The target was a GYD domain-containing protein.

Target sequence: MSTYIILSNLTDEGAKTLKHNPERIKEVNKEFEALGVKVLSQYAVLGPYDFVNIVEGPDNVQMARIAAELSSRGSVRVLTMAAIPIDEFIGSFQKKTDTAELVTSV

Starting minibinder sequence: SEEERLERKLARLHIEFMRKNVFKVGREAGLSDEESERIVRKLLAKARRAARENGITYSRALSKYYKSIKFYEDLERLIEEAKQ

Co-folded model of the target and the binder:
């Protein structure tokens, strides 16, 4: 399981339906889980995107398939980013068995 | 197959979403649960027809319909019809 950041925008259709059923935003989380993605957190945001989800997913190939599946259903367009926890990234500059053992234990 | 299992799971999930929404709106409008159940069946039938007409899976047709403004327009109409 790897970490991903999903940026999404409502389509015109998705925006129109939001007033009728705002709880649909949370229903999307259940769709993710049915597709094998665990939603860790979700935010409505200001700016060029409408929502940010921090998720755990199986791998890049499956995440790309899942993103295509969700986009094909018509209410959102998504951009998916593979994410590296910052401590893992920093730790990659410290070679050595000790660092590898510490990372493996988590 | 795994694809068929996922298809059934997604269809069941969207049916659950639709039922919950219809029963909520139906109770707010003063409908009995039996009346709301009949409305659900009509909406599901529309999605099944759309699946056949567009050559897509039932779960995709359910998802697209439930996520469209057309679903809410149809729901409002069916509620009004049930109240008359």
């Amino acid at each position: 399981m790897s970490t991903y950041i999903i940026l999404s925008n409502l389509t015109d259709e998705g925006a129109k339906t939001l007033k009728h059923n705002p709880e649909r935003i949370k229903e999307v989380n259940k769709e993710f889980e049915a597709l094998g993605v665990k939603v860790l957190s979700q935010y409505a945001v200001l700016g060029p995107y409408d929502f940010v989800n921090i998720v755990e997913g199986p791998d890049n190939v499956q995440m790309a398939r899942i993103a295509a599946e969700l986009s094909s259903r018509g209410s959102v367009r998504v951009l998916t980013m593979a994410a590296i926890p910052i401590d893992e990234f920093i730790g990659s500059f410290q070679k050595k068995t000790d660092t590898a053992e510490l990372v493996t234990s988590v | 197959s795994e694809e068929e299992r996922l298809e059934r799971k997604l269809a069941r999930l969207h049916i659950e979403f639709m039922r919950k929404n219809v029963f909520k709106v139906g109770r707010e409008a003063g409908l009995s649960d039996e009346e709301s159940e009949r409305i659900v069946r009509k909406l599901l039938a529309k999605a099944r027809r759309a699946a056949r007409e567009n050559g897509i899976t039932y779960s995709r047709a359910l998802s697209k319909y439930y996520k469209s403004i057309k679903f809410y327009e149809d729901l409002e109409r069916l509620i009004e019809e049930a109240k008359q």

All structures were computed, and changes in binding were judged by how a prediction model scored the interface, with nothing measured at the bench.

The first mutant was Ser63Arg, in helix 3 of the binder, where the serine hydrogen-bonded to the target's Arg73 and lay against it. It was predicted to bind more weakly than the starting design, which remained the parent sequence. The model could not place this binder reliably, so there were no new contacts to read, but a long, positive side chain beside Arg73 plausibly brought crowding and repulsion.

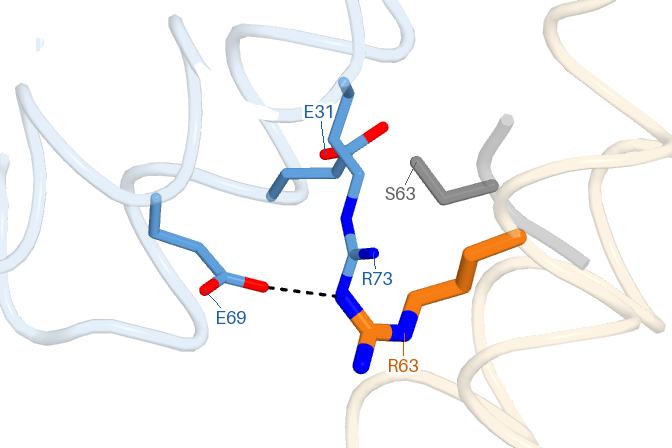
Ser63Arg near Glu31, Glu69 and Arg73, with the old side chain in gray, the new one in orange and target residues in blue. Dashes in these pictures mark polar contacts in a single prediction; a bond that most other predictions lack is treated as absent in the text.

Phe17Tyr added a hydroxyl to a helix 1 ring that rested on the target's Glu27 and Lys30. Predicted affinity was far lower, and no trustworthy binding arrangement emerged. The ring may have occupied a snug spot where a hydroxyl would have to shed water without finding a partner.

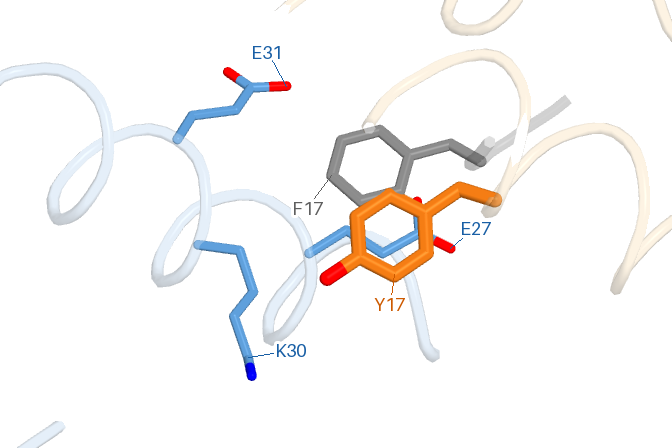
Phe17Tyr beside the target's Glu27, Lys30 and Glu31.

In helix 4, Glu76Gln removed the charge from a side chain that only grazed the target's His20. The swap was predicted to be neutral and was not kept. The glutamine had no lasting contact with the target, suggesting a peripheral position, and a new hydrogen bond between the binder's Asn21 and the target's Asn21 brought no evident benefit.

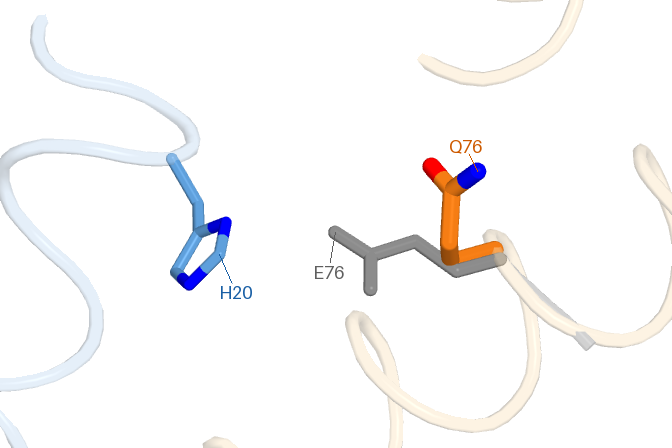
Glu76Gln with the target's His20.

Ser63Ala took away the hydroxyl that hydrogen-bonded to the target's Arg73. This mutant ranked better and became the parent sequence. The alanine only brushed Arg73, which now formed a salt bridge with the binder's Glu7 and hydrogen-bonded to the side chain of the binder's Ser59 instead of its backbone. A small, uncharged residue may have left Arg73 free to settle among other partners, which would also fit the result with arginine here.

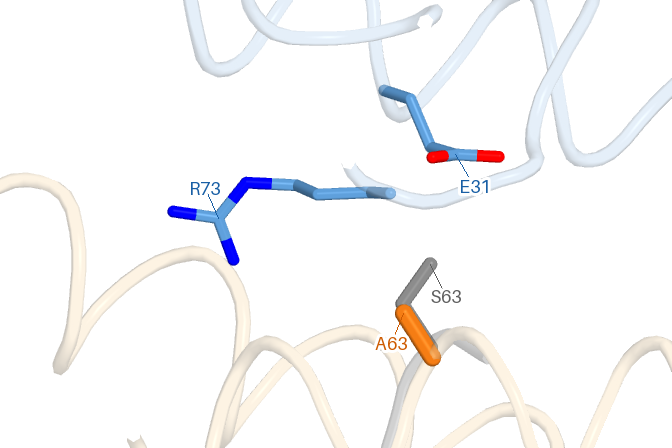
Ser63Ala near the target's Glu31 and Arg73.

Lys67Asp reversed a charge at the end of helix 3. The lysine made a salt bridge to the target's Glu31 and touched its Gly74, but also lay against its positively charged Arg24. Predicted affinity was far higher, and the swap joined Ala63 in the parent sequence. The aspartate formed salt bridges with the target's Arg24 and Arg73 and nestled against Arg73 and Ser75. Turning repulsion into attraction between these arginines probably outweighed the lost pairing with Glu31.

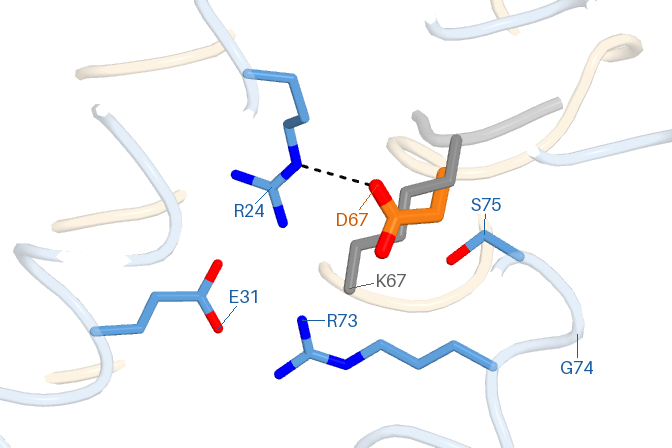
Lys67Asp among the target's Arg24, Glu31, Arg73, Gly74 and Ser75.

The next mutant, Lys24Arg, altered a helix 1 residue with no persistent hold on the target. It ranked level with the parent sequence, which was retained. The arginine just reached the target's His20 and Asn21, apparently too lightly to matter.

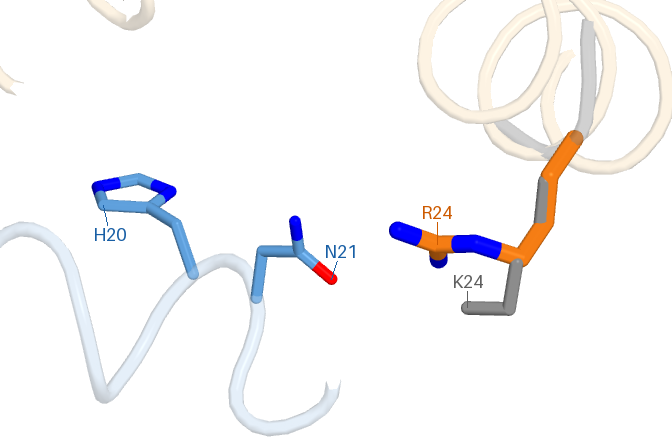
Lys24Arg with the target's His20 and Asn21.

Phe17Leu put a branched aliphatic side chain in place of the ring lying on the target's Glu27 and Lys30. The mutant was inferior by the score. Leucine kept the contact with Glu27 but lost Lys30, and although the binder's Leu13 now leaned on the target's Lys30 and Glu31, that seemingly could not replace a broad, flat ring.

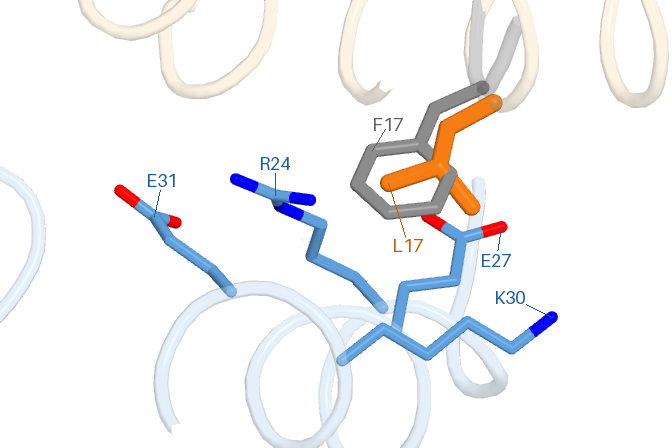
Phe17Leu among the target's Arg24, Glu27, Lys30 and Glu31.

With Phe17Met, the same ring gave way to a flexible, sulfur-containing chain. Binding was predicted to be weaker. Methionine touched both Glu27 and Lys30 on the target, so the contacts alone did not explain the drop. Perhaps a rigid ring covered the hydrocarbon stems of those side chains better, with less freedom to lose on binding.

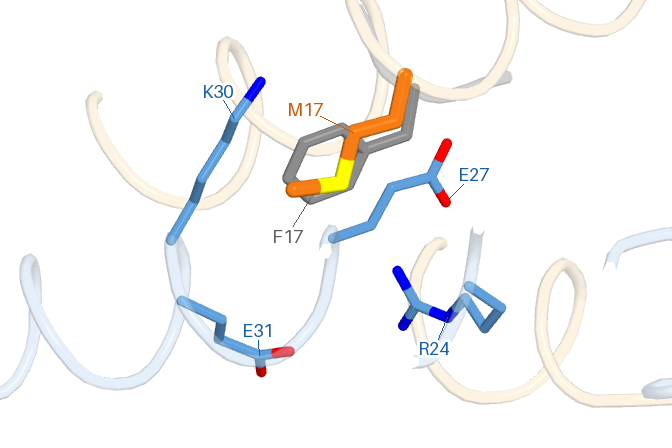
Phe17Met with the target's Arg24, Glu27, Lys30 and Glu31.

Arg60Ala cut back a helix 3 arginine that lay against the target's Glu69 in a salt bridge. Predicted affinity was essentially unchanged, and the parent sequence kept its arginine. The alanine made no stable contact, so the bridge appeared to be worth little, as is common when water competes for both charges.

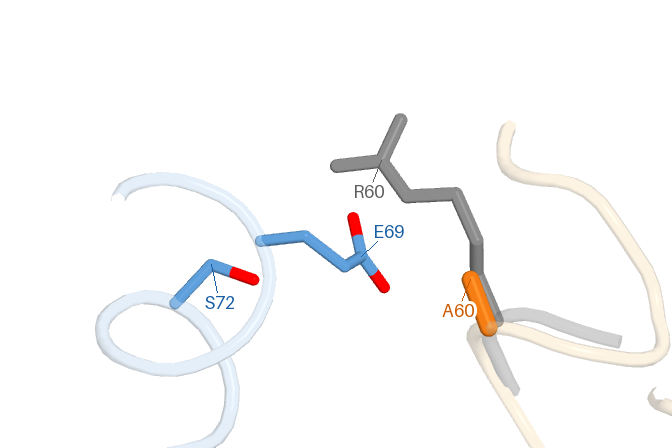
Arg60Ala near the target's Glu69 and Ser72.

Phe17Asp introduced a short acid where the ring had covered the target's Glu27 and Lys30. It ranked far worse. The aspartate gained a salt bridge to the target's Arg24 but sat close to the like-charged Glu27, while the binder's Tyr66 lost its hydrogen bond and packing with that glutamate. Lost nonpolar surface and charge repulsion probably cost much more than the bridge returned.

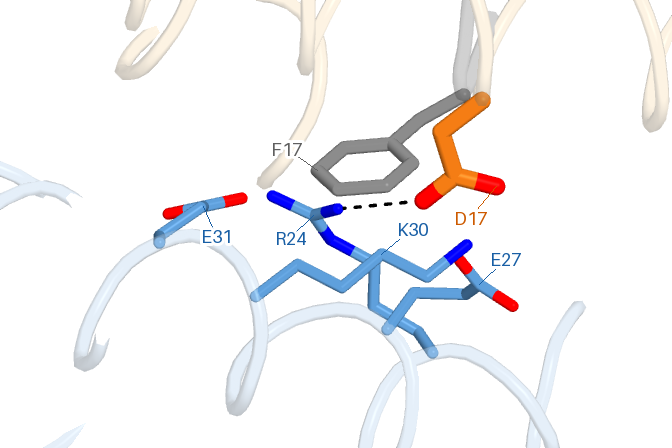
Phe17Asp beside the target's Arg24, Glu27, Lys30 and Glu31.

Earlier in helix 1, Leu10Asn replaced a leucine that sat against the target's Leu35. This swap was predicted to be deleterious. The asparagine lost that contact and merely skimmed the target's Glu31, suggesting that a short, polar amide was a poor substitute for hydrophobic bulk here.

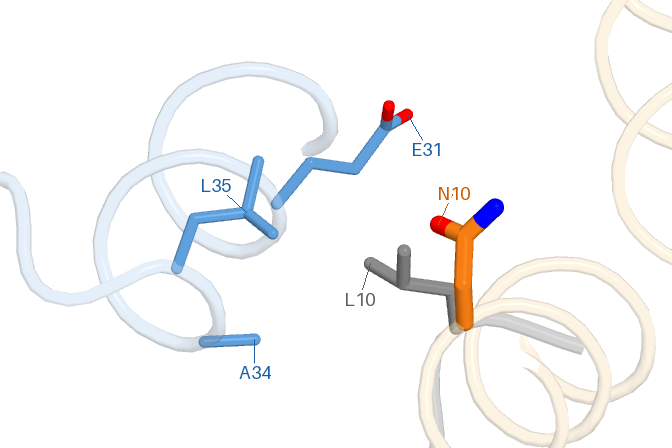
Leu10Asn near the target's Glu31, Ala34 and Leu35.

Asp67Tyr exchanged the acid bridging the target's Arg24 and Arg73 for a large, neutral aromatic residue. The mutant was predicted to bind more weakly. Tyrosine found plenty to touch on the target, lying against Arg24, Val28 and Arg73 and hydrogen-bonding to Glu31 and, through its backbone, to Arg24. The salt bridges were gone, however, and complementary charge seemed to matter more here than added surface.

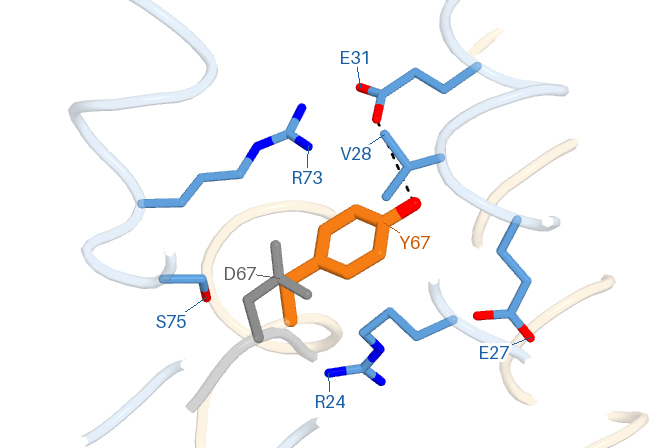
Asp67Tyr among the target's Arg24, Glu27, Val28, Glu31, Arg73 and Ser75.

Leu13Gln changed a helix 1 residue in only glancing contact with the target's Lys30, Glu31 and Ala34. Predicted affinity came out lower. The glutamine hydrogen-bonded to the backbone of Lys30 and rested on Glu31, but the binder's Leu6 came away from the target's Leu35. The polar bond may not have repaid the loss of hydrophobic cover along this helix.

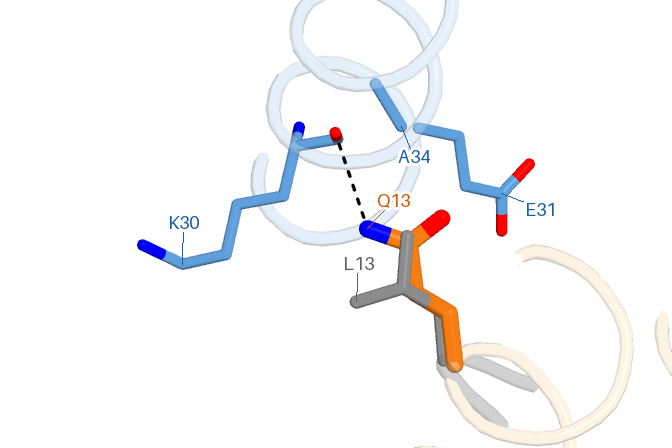
Leu13Gln with the target's Lys30, Glu31 and Ala34.

Tyr72Phe removed the hydroxyl from a helix 4 ring seated on the target's Thr17 and His20. It ranked worse than the parent sequence. Phenylalanine kept both contacts and added the target's Asn21, leaving no obvious cause. The tyrosine had hydrogen-bonded to that asparagine in some earlier models, so an intermittent polar contact was one possibility.

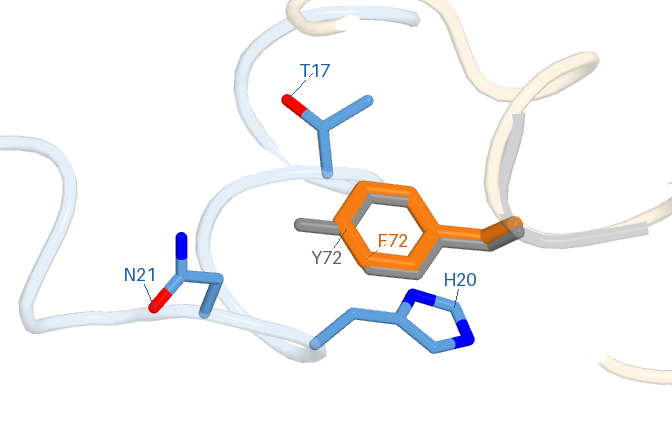
Tyr72Phe beside the target's Thr17, His20 and Asn21.

At the start of helix 4, Ile69Lys replaced a residue whose side chain touched the target's Glu13 and Lys16 and whose backbone hydrogen-bonded to Glu13. The two sequences were about equal by the score, so isoleucine stayed. Lysine gave up the packing and brought its charge near Lys16, and the binder's Asp67 lost its bridge to the target's Arg73. The backbone bond survived and may have been what counted at this position.

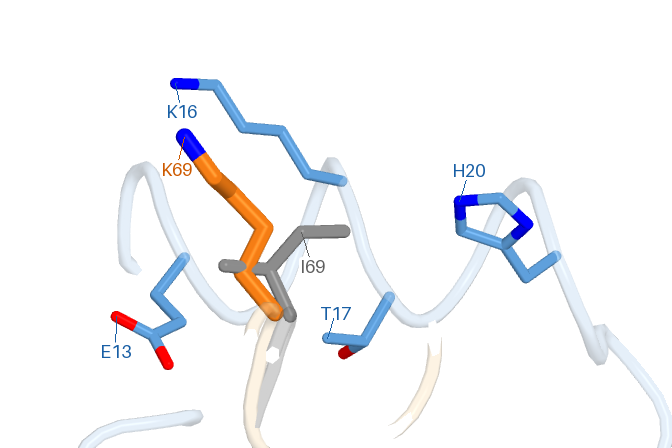
Ile69Lys near the target's Glu13, Lys16, Thr17 and His20.

Tyr72Asn substituted a small amide for the ring that spanned the target's Thr17 and His20. Weaker binding was predicted. The asparagine held on to His20 alone, and the binder's Asp67 traded its bridge to the target's Arg73 for hydrogen bonds to Thr17 and Ser75. Taken with the phenylalanine result, this suggested that the site used both the ring and the hydroxyl of tyrosine.

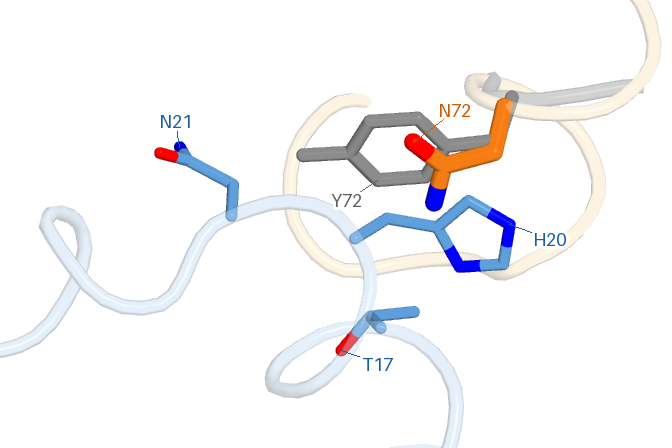
Tyr72Asn with the target's Thr17, His20 and Asn21.

His14Ile placed a branched hydrocarbon in helix 1, where histidine had hydrogen-bonded to the target's Arg24 and Glu31 and lain against the latter. The mutant was predicted to bind more tightly and became the parent sequence. Isoleucine kept the packing on Glu31 without either hydrogen bond, and the binder's Leu10 shifted onto that glutamate as both it and Leu6 left the target's Leu35. Nonpolar cover of the glutamate's stem may have been worth more than the histidine's bonds, though the contacts did not settle this.

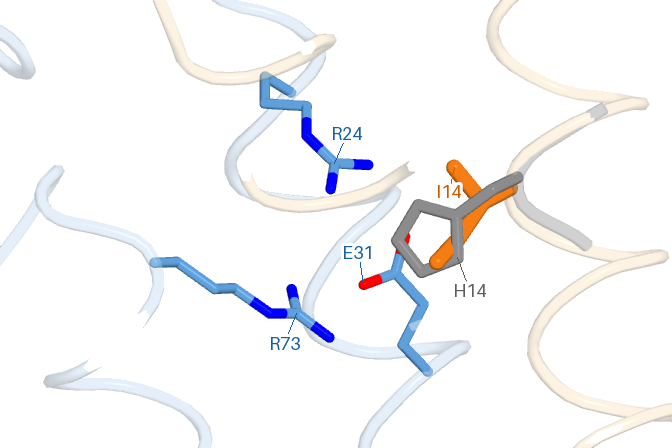
His14Ile near the target's Arg24, Glu31 and Arg73.

The best design overall was therefore His14Ile + Ser63Ala + Lys67Asp, which ranked far better than the starting design and had a confidently modelled interface.

Final sequence: SEEERLERKLARLIIEFMRKNVFKVGREAGLSDEESERIVRKLLAKARRAARENGITYSRALAKYYDSIKFYEDLERLIEEAKQ

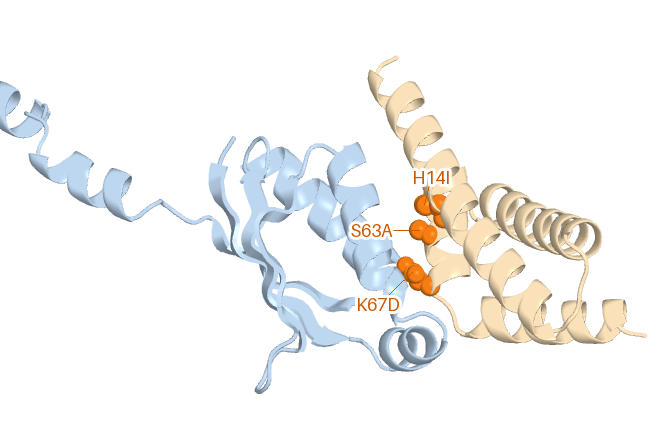
The final complex, with the target in pale blue, the binder in pale orange and the binder's Ile14, Ala63 and Asp67 side chains as orange spheres.

Against this target, the predictions favored above all an aspartate at binder position 67, near the target's Arg24 and Arg73, with the Arg24 salt bridge persisting in the final model. Beside it, they preferred a small alanine at 63. Along helix 1 they favored nonpolar side chains, even though the opposing Glu27, Lys30 and Glu31 are charged: leucine at 10 and 13, isoleucine at 14, and phenylalanine at 17, which outranked every replacement tried. Helix 4 did best with tyrosine at 72, over the target's Thr17 and His20. The binder's Tyr66 also hydrogen-bonded to the target's Asn21 and Glu27, but was never varied, while positions 24, 60, 69 and 76 each tolerated the swap tried there.

The predictions argued against positive charge at binder positions 63 and 67, a tyrosine in place of Asp67, amides at 10 and 13, trimming Tyr72, and especially a hydroxyl or an acid at 17. An added hydrogen bond or salt bridge did not by itself raise predicted affinity, which seemed to depend more on matching the surrounding charges and preserving nonpolar cover.